A nanobody at an aspartate on a Streptomyces crystallin

An aspartate sits in a loop of the Streptomyces beta/gamma crystallin, flanked by an arginine and a phenylalanine. All three binding loops (CDRs) of the starting nanobody converged on it. The structures and binding outcomes described here came from a predictive model, and none was measured.

Target sequence: MRKNLKTLAMAASGLALALGGSTVAVAAPQGDVSTQVSCYDGASSFSKASGRHTTSVFKTSTRCNDINLKMGSSGRYVKVCFKLSSGSFDCQSDYKWAPSGSWKVIATNVRDFQEFVFFFQTTGSASGSYAA

Starting nanobody: QVQLQESGGGLVQAGGSLRLSCAASGSTFSTQTMGWYRQAPGKEREFVAAINGDGGTGYRDSVKGRFTISRDNAKNTVYLQMNSLKPEDTAVYYCAAKVRLYDGTSYNWGQGTQVTVSS

Predicted structure:
């Protein structure tokens, strides 16, 4: 599920303004002003060395409601593990296929500022982008 | 929708401190992520700090260690304590309430409060 589909949706109560001869001042409807950076536009790069399953620890932001992954290398099976306040991890039960070159939602409706890692099914190196 | 009213802005000398307040109305305050954004003239609005309903926080890198966000759920108020202020912190500061939608995110914004840091 993509989080960016409604970032700039505004009710069209105003009209494009004047061409020659007249100006219509249209009060913008009261609605949300989008943030400077949308979820995918605020993506970060990552790389994971060969020989381990997990990335370093990342932290979700206010820009996204979900944890999203776009592989730059080949597609991979991946899940998210959340770092708990105890220091232990709570992992999703099932891997999801994250394709190369396109965004995949790995975890939905994650609270803001939650620490997590990507856990890859195999230990080969991996790189790409994430938005969370 | 939540309504937000900022206060506490003003003029301060570099190295000084200022505390912004944002009073919120609405029944969902205690569970909402609340935050502060800022906008300098000619620049895009940028994230400063936010706090989730459980007290977890996030900060823009340039303000970490200098700014502290907190919330008082009994007063429906979020605060931004700004210490060691620099001229580059000069901006209009906006309080924001994050609204999670079925298919995205929106924000409810306050009116903004001017912070000016003189050298």
């Amino acid at each position: 599920m993509r989080k960016n589909l409604k970032t700039l949706a505004m009710a069209a109560s105003g009209l494009a303004l004047a061409l020659g001869g007249s100006t219509v001042a249209v009060a913008a409807p009261q609605g949300d002003v989008s943030t400077q950076v949308s979820c995918y536009d605020g993506a970060s790069s990552f790389s994971k060395a060969s020989g381990r399953h997990t990335t370093s620890v990342f932290k979700t932001s206010t820009r996204c409601n979900d944890i999203n992954l776009k592989m730059g290398s080949s597609g991979r099976y991946v899940k998210v593990c959340f770092k708990l306040s105890s220091g232990s991890f709570d992992c999703q039960s099932d891997y999801k296929w994250a394709p190369s070159g396109s965004w995949k939602v790995i975890a939905t409706n994650v609270r803001d500022f939650q620490e997590f890692v990507f856990f890859f099914q195999t230990t080969g190196s991996a790189s790409g982008s994430y938005a969370a | 929708q939540v309504q937000l009213q900022e206060s506490g802005g003003g003029l301060v000398q570099a190295g000084g401190s200022l505390r912004l307040s944002c009073a919120a109305s609405g029944s969902t305050f205690s569970t909402q992520t609340m935050g502060w954004y800022r906008q300098a003239p000619g620049k895009e609005r940028e994230f400063v700090a936010a706090i989730n309903g459980d007290g977890g926080t996030g900060y823009r890198d340039s303000v970490k260690g200098r700014f502290t966000i907190s919330r008082d759920n009994a007063k429906n108020t979020v605060y931004l304590q700004m210490n060691s202020l620099k001229p580059e912190d000069t901006a209009v500061y906006y309080c924001a309430a994050k609204v999670r939608l079925y298919d995205g995110t929106s924000y409810n914004w306050g009116q903004g409060t001017q912070v000016t840091v003189s050298s």

That aspartate is the target's Asp112. Numbering runs sequentially along each chain, with no antibody scheme. Each step mutated the working design, the best nanobody so far. Mutated residues always belong to the nanobody, and their contact partners to the target.

The first step was R100S in CDR3. Arg100 formed a salt bridge with Asp112, lay against Asn65, and hydrogen bonded to Asn109 and the Val110 backbone. The calculation strongly disfavored the mutation. No reliable binding arrangement emerged, probably because serine has neither arginine's reach nor its charge.

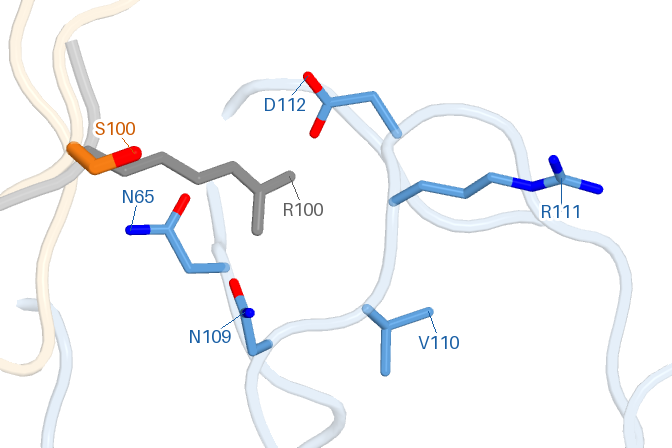
R100S overlaid on the earlier pose, with the old side chain gray, the new one orange, and target residues including Asn65 and Asp112 blue. Dashes in these pictures mark polar contacts in a single prediction; the discussion ignores those that don't recur across predictions.

Step two paired Y102G with T105V in CDR3. Tyr102 grazed Met1, while Thr105 hydrogen bonded to Asn65. Predicted affinity was essentially unchanged, and neither mutation was kept. The nanobody shifted, with Val105 bonding backbone to backbone with Val37 and resting on Arg63 and Cys64, while Gly102 found no lasting partner. Losses elsewhere, including the salt bridge from the nanobody's Arg100, may have cancelled the gains.

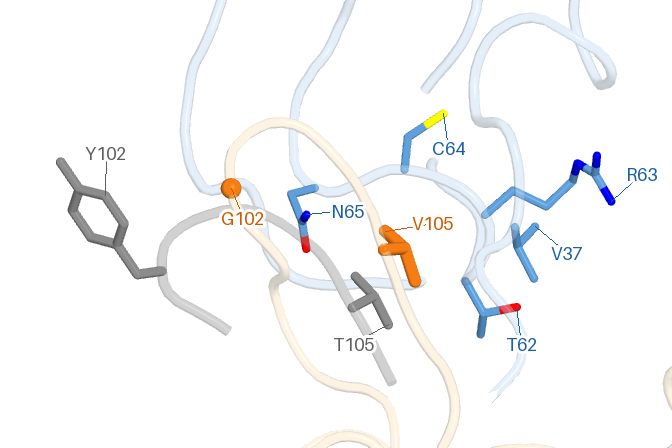
T105V and Y102G, with target residues Val37, Arg63, Cys64 and Asn65.

Next came T33S in CDR1 and S106T in CDR3. Thr33 pressed against Asp112 and hydrogen bonded to it, whereas Ser106 only brushed Asp32. The pair came out far behind in the prediction. The nanobody could not be placed confidently. Losing threonine's methyl beside Asp112 is a plausible cause, but neither mutation was tested alone.

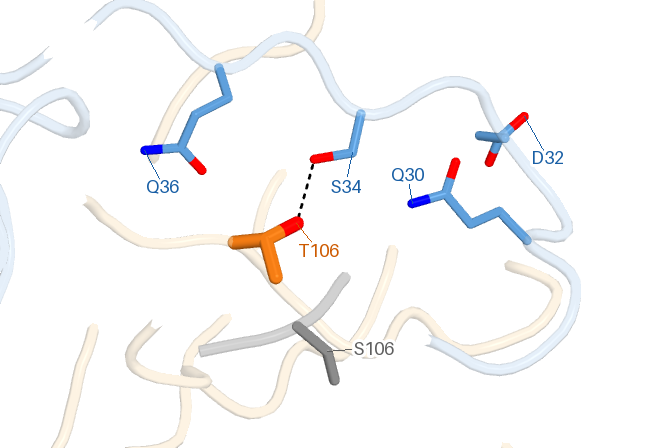
S106T, with target residues Gln30, Asp32, Ser34 and Gln36.

Step four, R100Y, returned to the arginine that paired with Asp112. Predicted affinity decreased sharply. There was no convincing complex, and since neither small serine nor bulky tyrosine could substitute, the positive charge probably mattered.

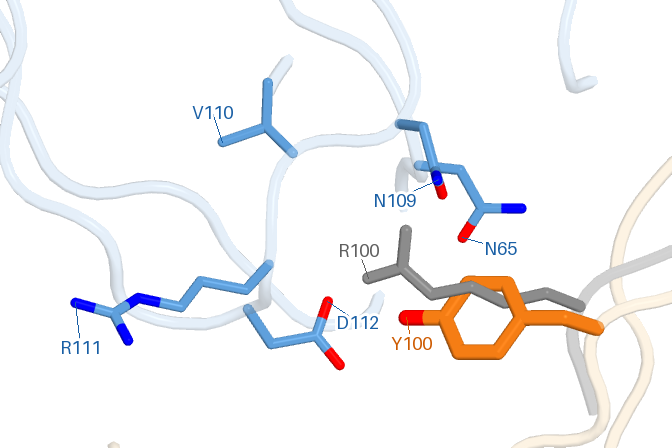
R100Y overlaid on the earlier pose, near target residues Asn65, Val110 and Asp112.

Step five tried T105V alone, removing the hydroxyl from the threonine that bonded to Asn65. The predicted effect was positive, and this became the working design. In a shifted pose, Val105 nestled against Val37 and Cys64 and made a backbone hydrogen bond with Val37. Valine has threonine's shape but is nonpolar, which likely suited that patch. The comparison suggests that Y102G had offset this benefit in step two.

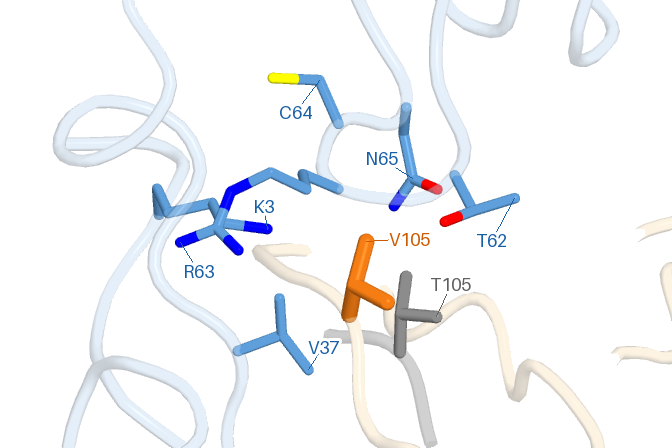
T105V, with target residues including Val37, Cys64 and Asn65.

Step six was Y107E in CDR3. Tyr107 lay across Val37 and Thr62, hydrogen bonded to Thr62, and paired its backbone with that of Thr35. The variant was far inferior by the score. It had no dependable pose, perhaps because a flexible, charged side chain could not replace the ring's broad packing surface.

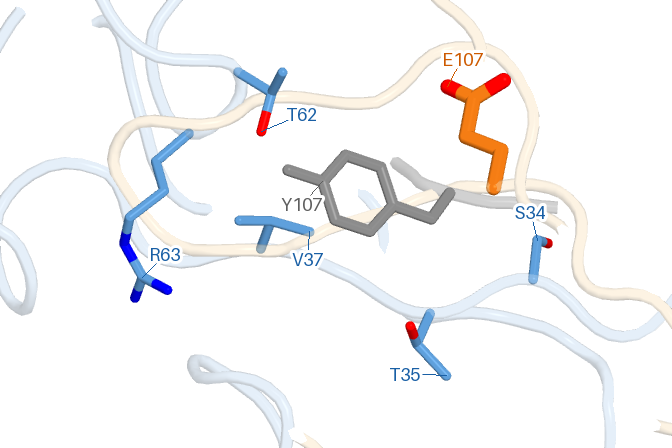
Y107E overlaid on the earlier pose, near target residues Thr35, Val37 and Thr62.

N108Y changed the neighboring asparagine, which only skimmed Val33 and Ser34. It was heavily disfavored by the calculation. Tyr108 leaned on Asp32, while the nanobody's framework Tyr37 lost its hydrogen bond to the target's Thr62. The larger ring may have disturbed the fit, though these contacts hardly explain so large a drop.

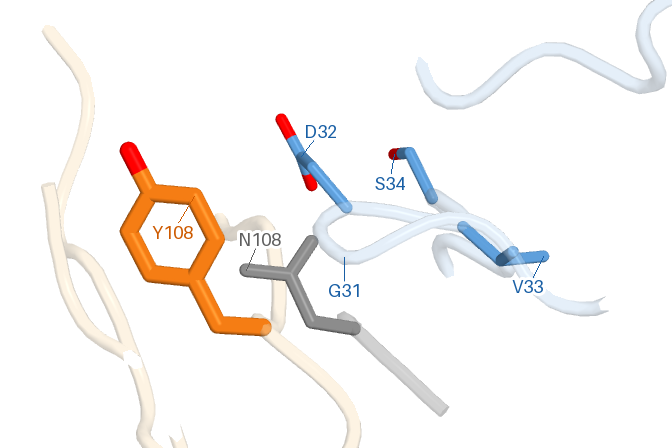
N108Y, with target residues Gly31, Asp32, Val33 and Ser34.

Step eight, G56L, added a side chain in CDR2, where Gly56 had made only glancing contact with Phe113. Predicted affinity increased, and the mutation joined T105V in the working design. Leu56 settled against Arg111 and Phe113, and the nanobody's Trp109 regained contact with the target's Val33. Leucine probably helped by covering the aromatic ring and the nonpolar stem of the arginine.

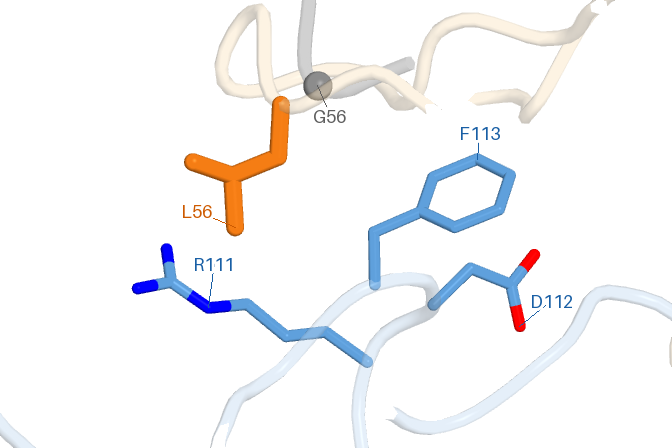
G56L, with target residues Arg111, Asp112 and Phe113.

A50Y and T57Q followed together, both in CDR2. Ala50 sat against Phe113, and the Thr57 backbone hydrogen bonded to Lys59. The predicted effect was strongly negative. No trustworthy complex was found. Tyrosine may have been too large for the space beside Phe113, although the glutamine's share is unknown.

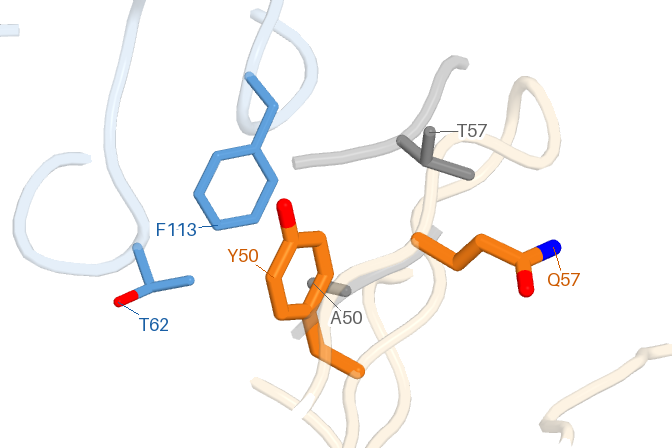
A50Y and T57Q, with target residues Thr62 and Phe113.

Step ten, L56E, put an acid in place of the leucine covering Arg111 and Phe113. It came out behind in the prediction, so leucine stayed. Glu56 formed a salt bridge with Arg111, but neither it nor the nanobody's Phe47 packed against Phe113. The new charge pair apparently did not repay the lost nonpolar contact.

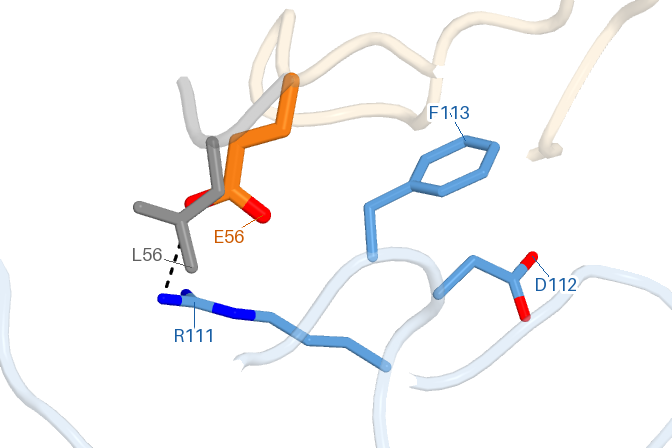
L56E, with target residues Arg111, Asp112 and Phe113.

N52V replaced the CDR2 asparagine that hydrogen bonded to the Asp112 backbone. Predicted affinity decreased greatly. Val52 touched Asp112 and Phe113, but its side chain could not supply that bond, and the nanobody's Thr33, Thr57 and Trp109 also lost contacts. The asparagine's amide likely helped keep the surfaces aligned.

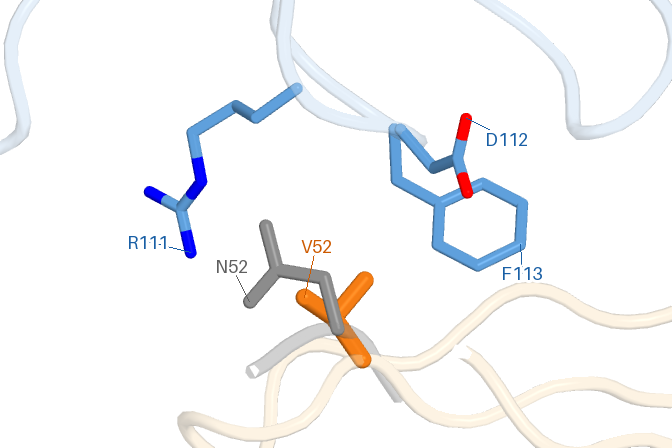
N52V, with target residues Arg111, Asp112 and Phe113.

Step twelve was G58D, at a CDR2 glycine that scarcely reached Lys59 and Phe113. By the score, the variant was markedly inferior. Asp58 gained hydrogen bonds to Thr62, a salt bridge with Arg63 and contact with Phe113. However, the nanobody moved, its Tyr37, Phe47 and Leu56 losing contacts with the target's Thr62, Phe113 and Arg111, respectively. Making room for a side chain seemingly cost more than it returned.

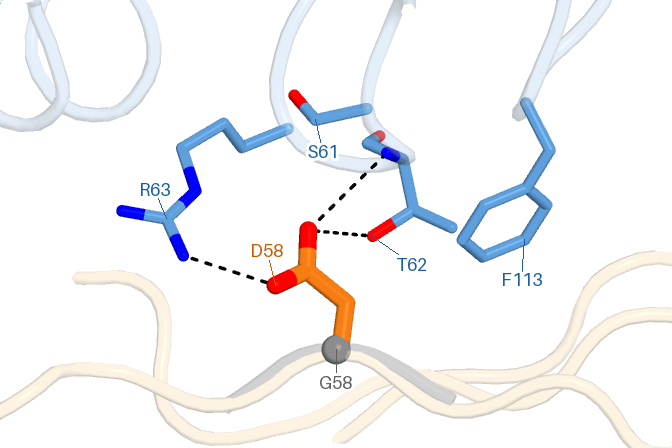
G58D, with the old nanobody overlaid on the new pose near target residues Thr62, Arg63 and Phe113.

Step thirteen combined T57S with K98E. Thr57 held Lys59 through its backbone, while Lys98 in CDR3 formed a salt bridge with Asp112 and hydrogen bonded to the backbones of Thr62 and Cys64. The calculation disfavored the pair by a wide margin. No credible pose remained. Placing a negative charge beside Asp112 is the likelier cause, though it was not isolated.

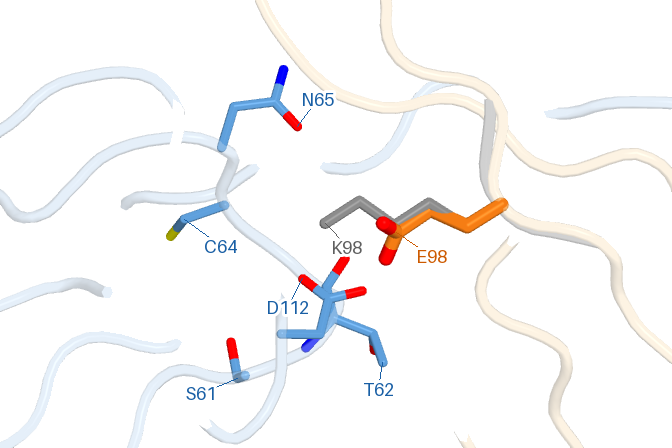
K98E overlaid on the earlier pose, near target residues Thr62, Cys64 and Asp112.

N52T and K98M then altered the asparagine holding the backbone of Asp112 and the lysine pairing with its charge. This variant came out far behind in the prediction. Its placement on the target was uncertain. Methionine approximates lysine's length without the charge, and threonine is shorter than asparagine, so either or both could have been responsible.

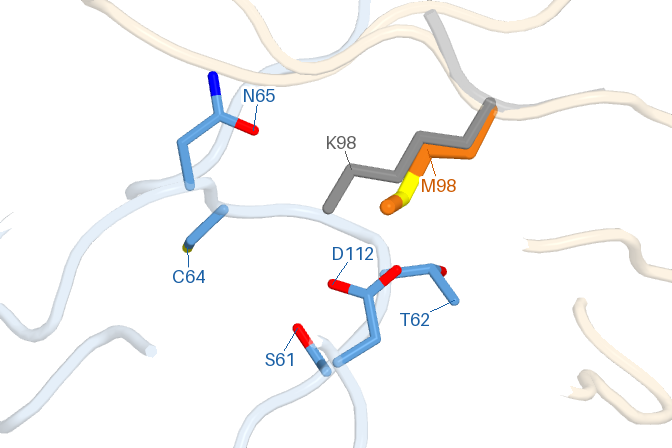
K98M overlaid on the earlier pose, near target residues Thr62, Cys64 and Asp112.

Step fifteen joined T57V to N108M. Thr57 had its backbone bond to Lys59, and Asn108 lightly touched Val33 and Ser34. The predicted effect was negative. Val57 kept the bond, but Met108 had no consistent contact. The pose shifted, and the nanobody's Ser106 and Tyr107 lost hydrogen bonds to the target's Thr35. Loosening along that strand may explain the result, without singling out either mutation.

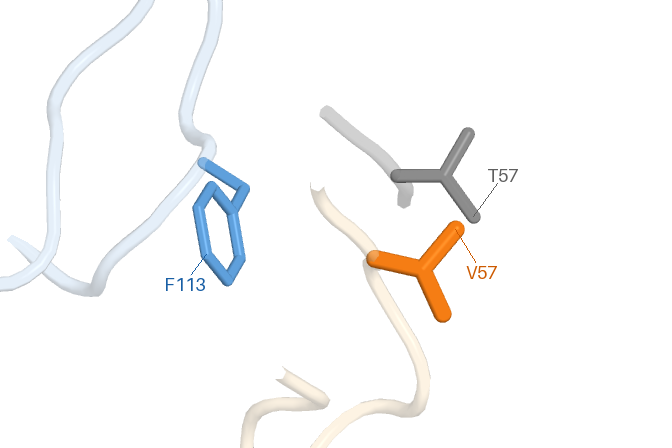
T57V, with target residue Phe113.

Step sixteen brought S106L and Y107F. Ser106 hydrogen bonded to the Thr35 backbone, while Tyr107 covered Val37 and Thr62 and hydrogen bonded to the latter. The pair was favored by the calculation, and both were kept. Leu106 lay along Ser34 and Gln36. Phe107 gave up the bonds to Thr62 but retained the ring packing and the backbone pairing with Thr35. Together with Y107E, this suggests that the ring mattered more than its hydroxyl, though the gain cannot be assigned to either mutation alone.

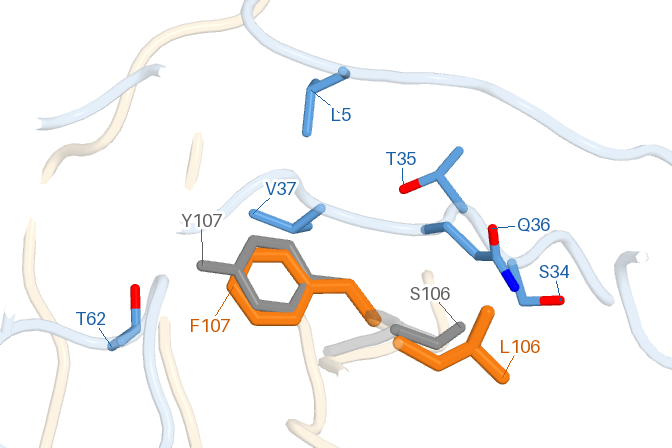
Y107F and S106L, with the old nanobody overlaid on the new pose near target residues Ser34, Thr35, Gln36, Val37 and Thr62.

The best design overall carried G56L, T105V, S106L and Y107F. It came out far ahead of the start in the prediction, with a confidently modelled interface.

Final nanobody: QVQLQESGGGLVQAGGSLRLSCAASGSTFSTQTMGWYRQAPGKEREFVAAINGDGLTGYRDSVKGRFTISRDNAKNTVYLQMNSLKPEDTAVYYCAAKVRLYDGVLFNWGQGTQVTVSS

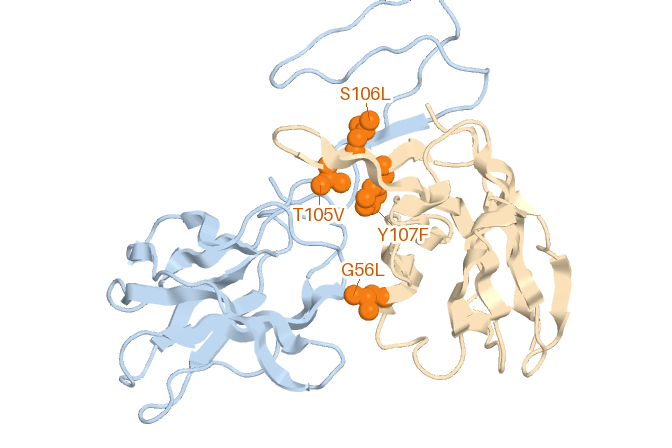
The final complex, with the target pale blue, the nanobody pale orange, and side chains that differ from the start as orange spheres.

Against this target, the predictions favored a polar center surrounded by nonpolar packing. The target's Asp112 was best served by positive charges from the nanobody's Lys98 and Arg100 and hydrogen bonds from its Thr33 and Asn52. The evidence was clearest for Arg100 and Asn52, which were mutated alone. The target's Phe113 suited a lining of the nanobody's Phe47, Ala50 and Leu56. Along the target's stretch from Val33 to Val37, the favored nanobody combined backbone pairing with nonpolar side chains: valine at 105, leucine at 106 and aromatic rings at 107 and 109.

The predictions argued against removing the positive charges, placing acids at nanobody positions 56, 58 or 107, and probably adding bulk at 50 or 108. Even a new salt bridge was disfavored when it came at the expense of existing packing.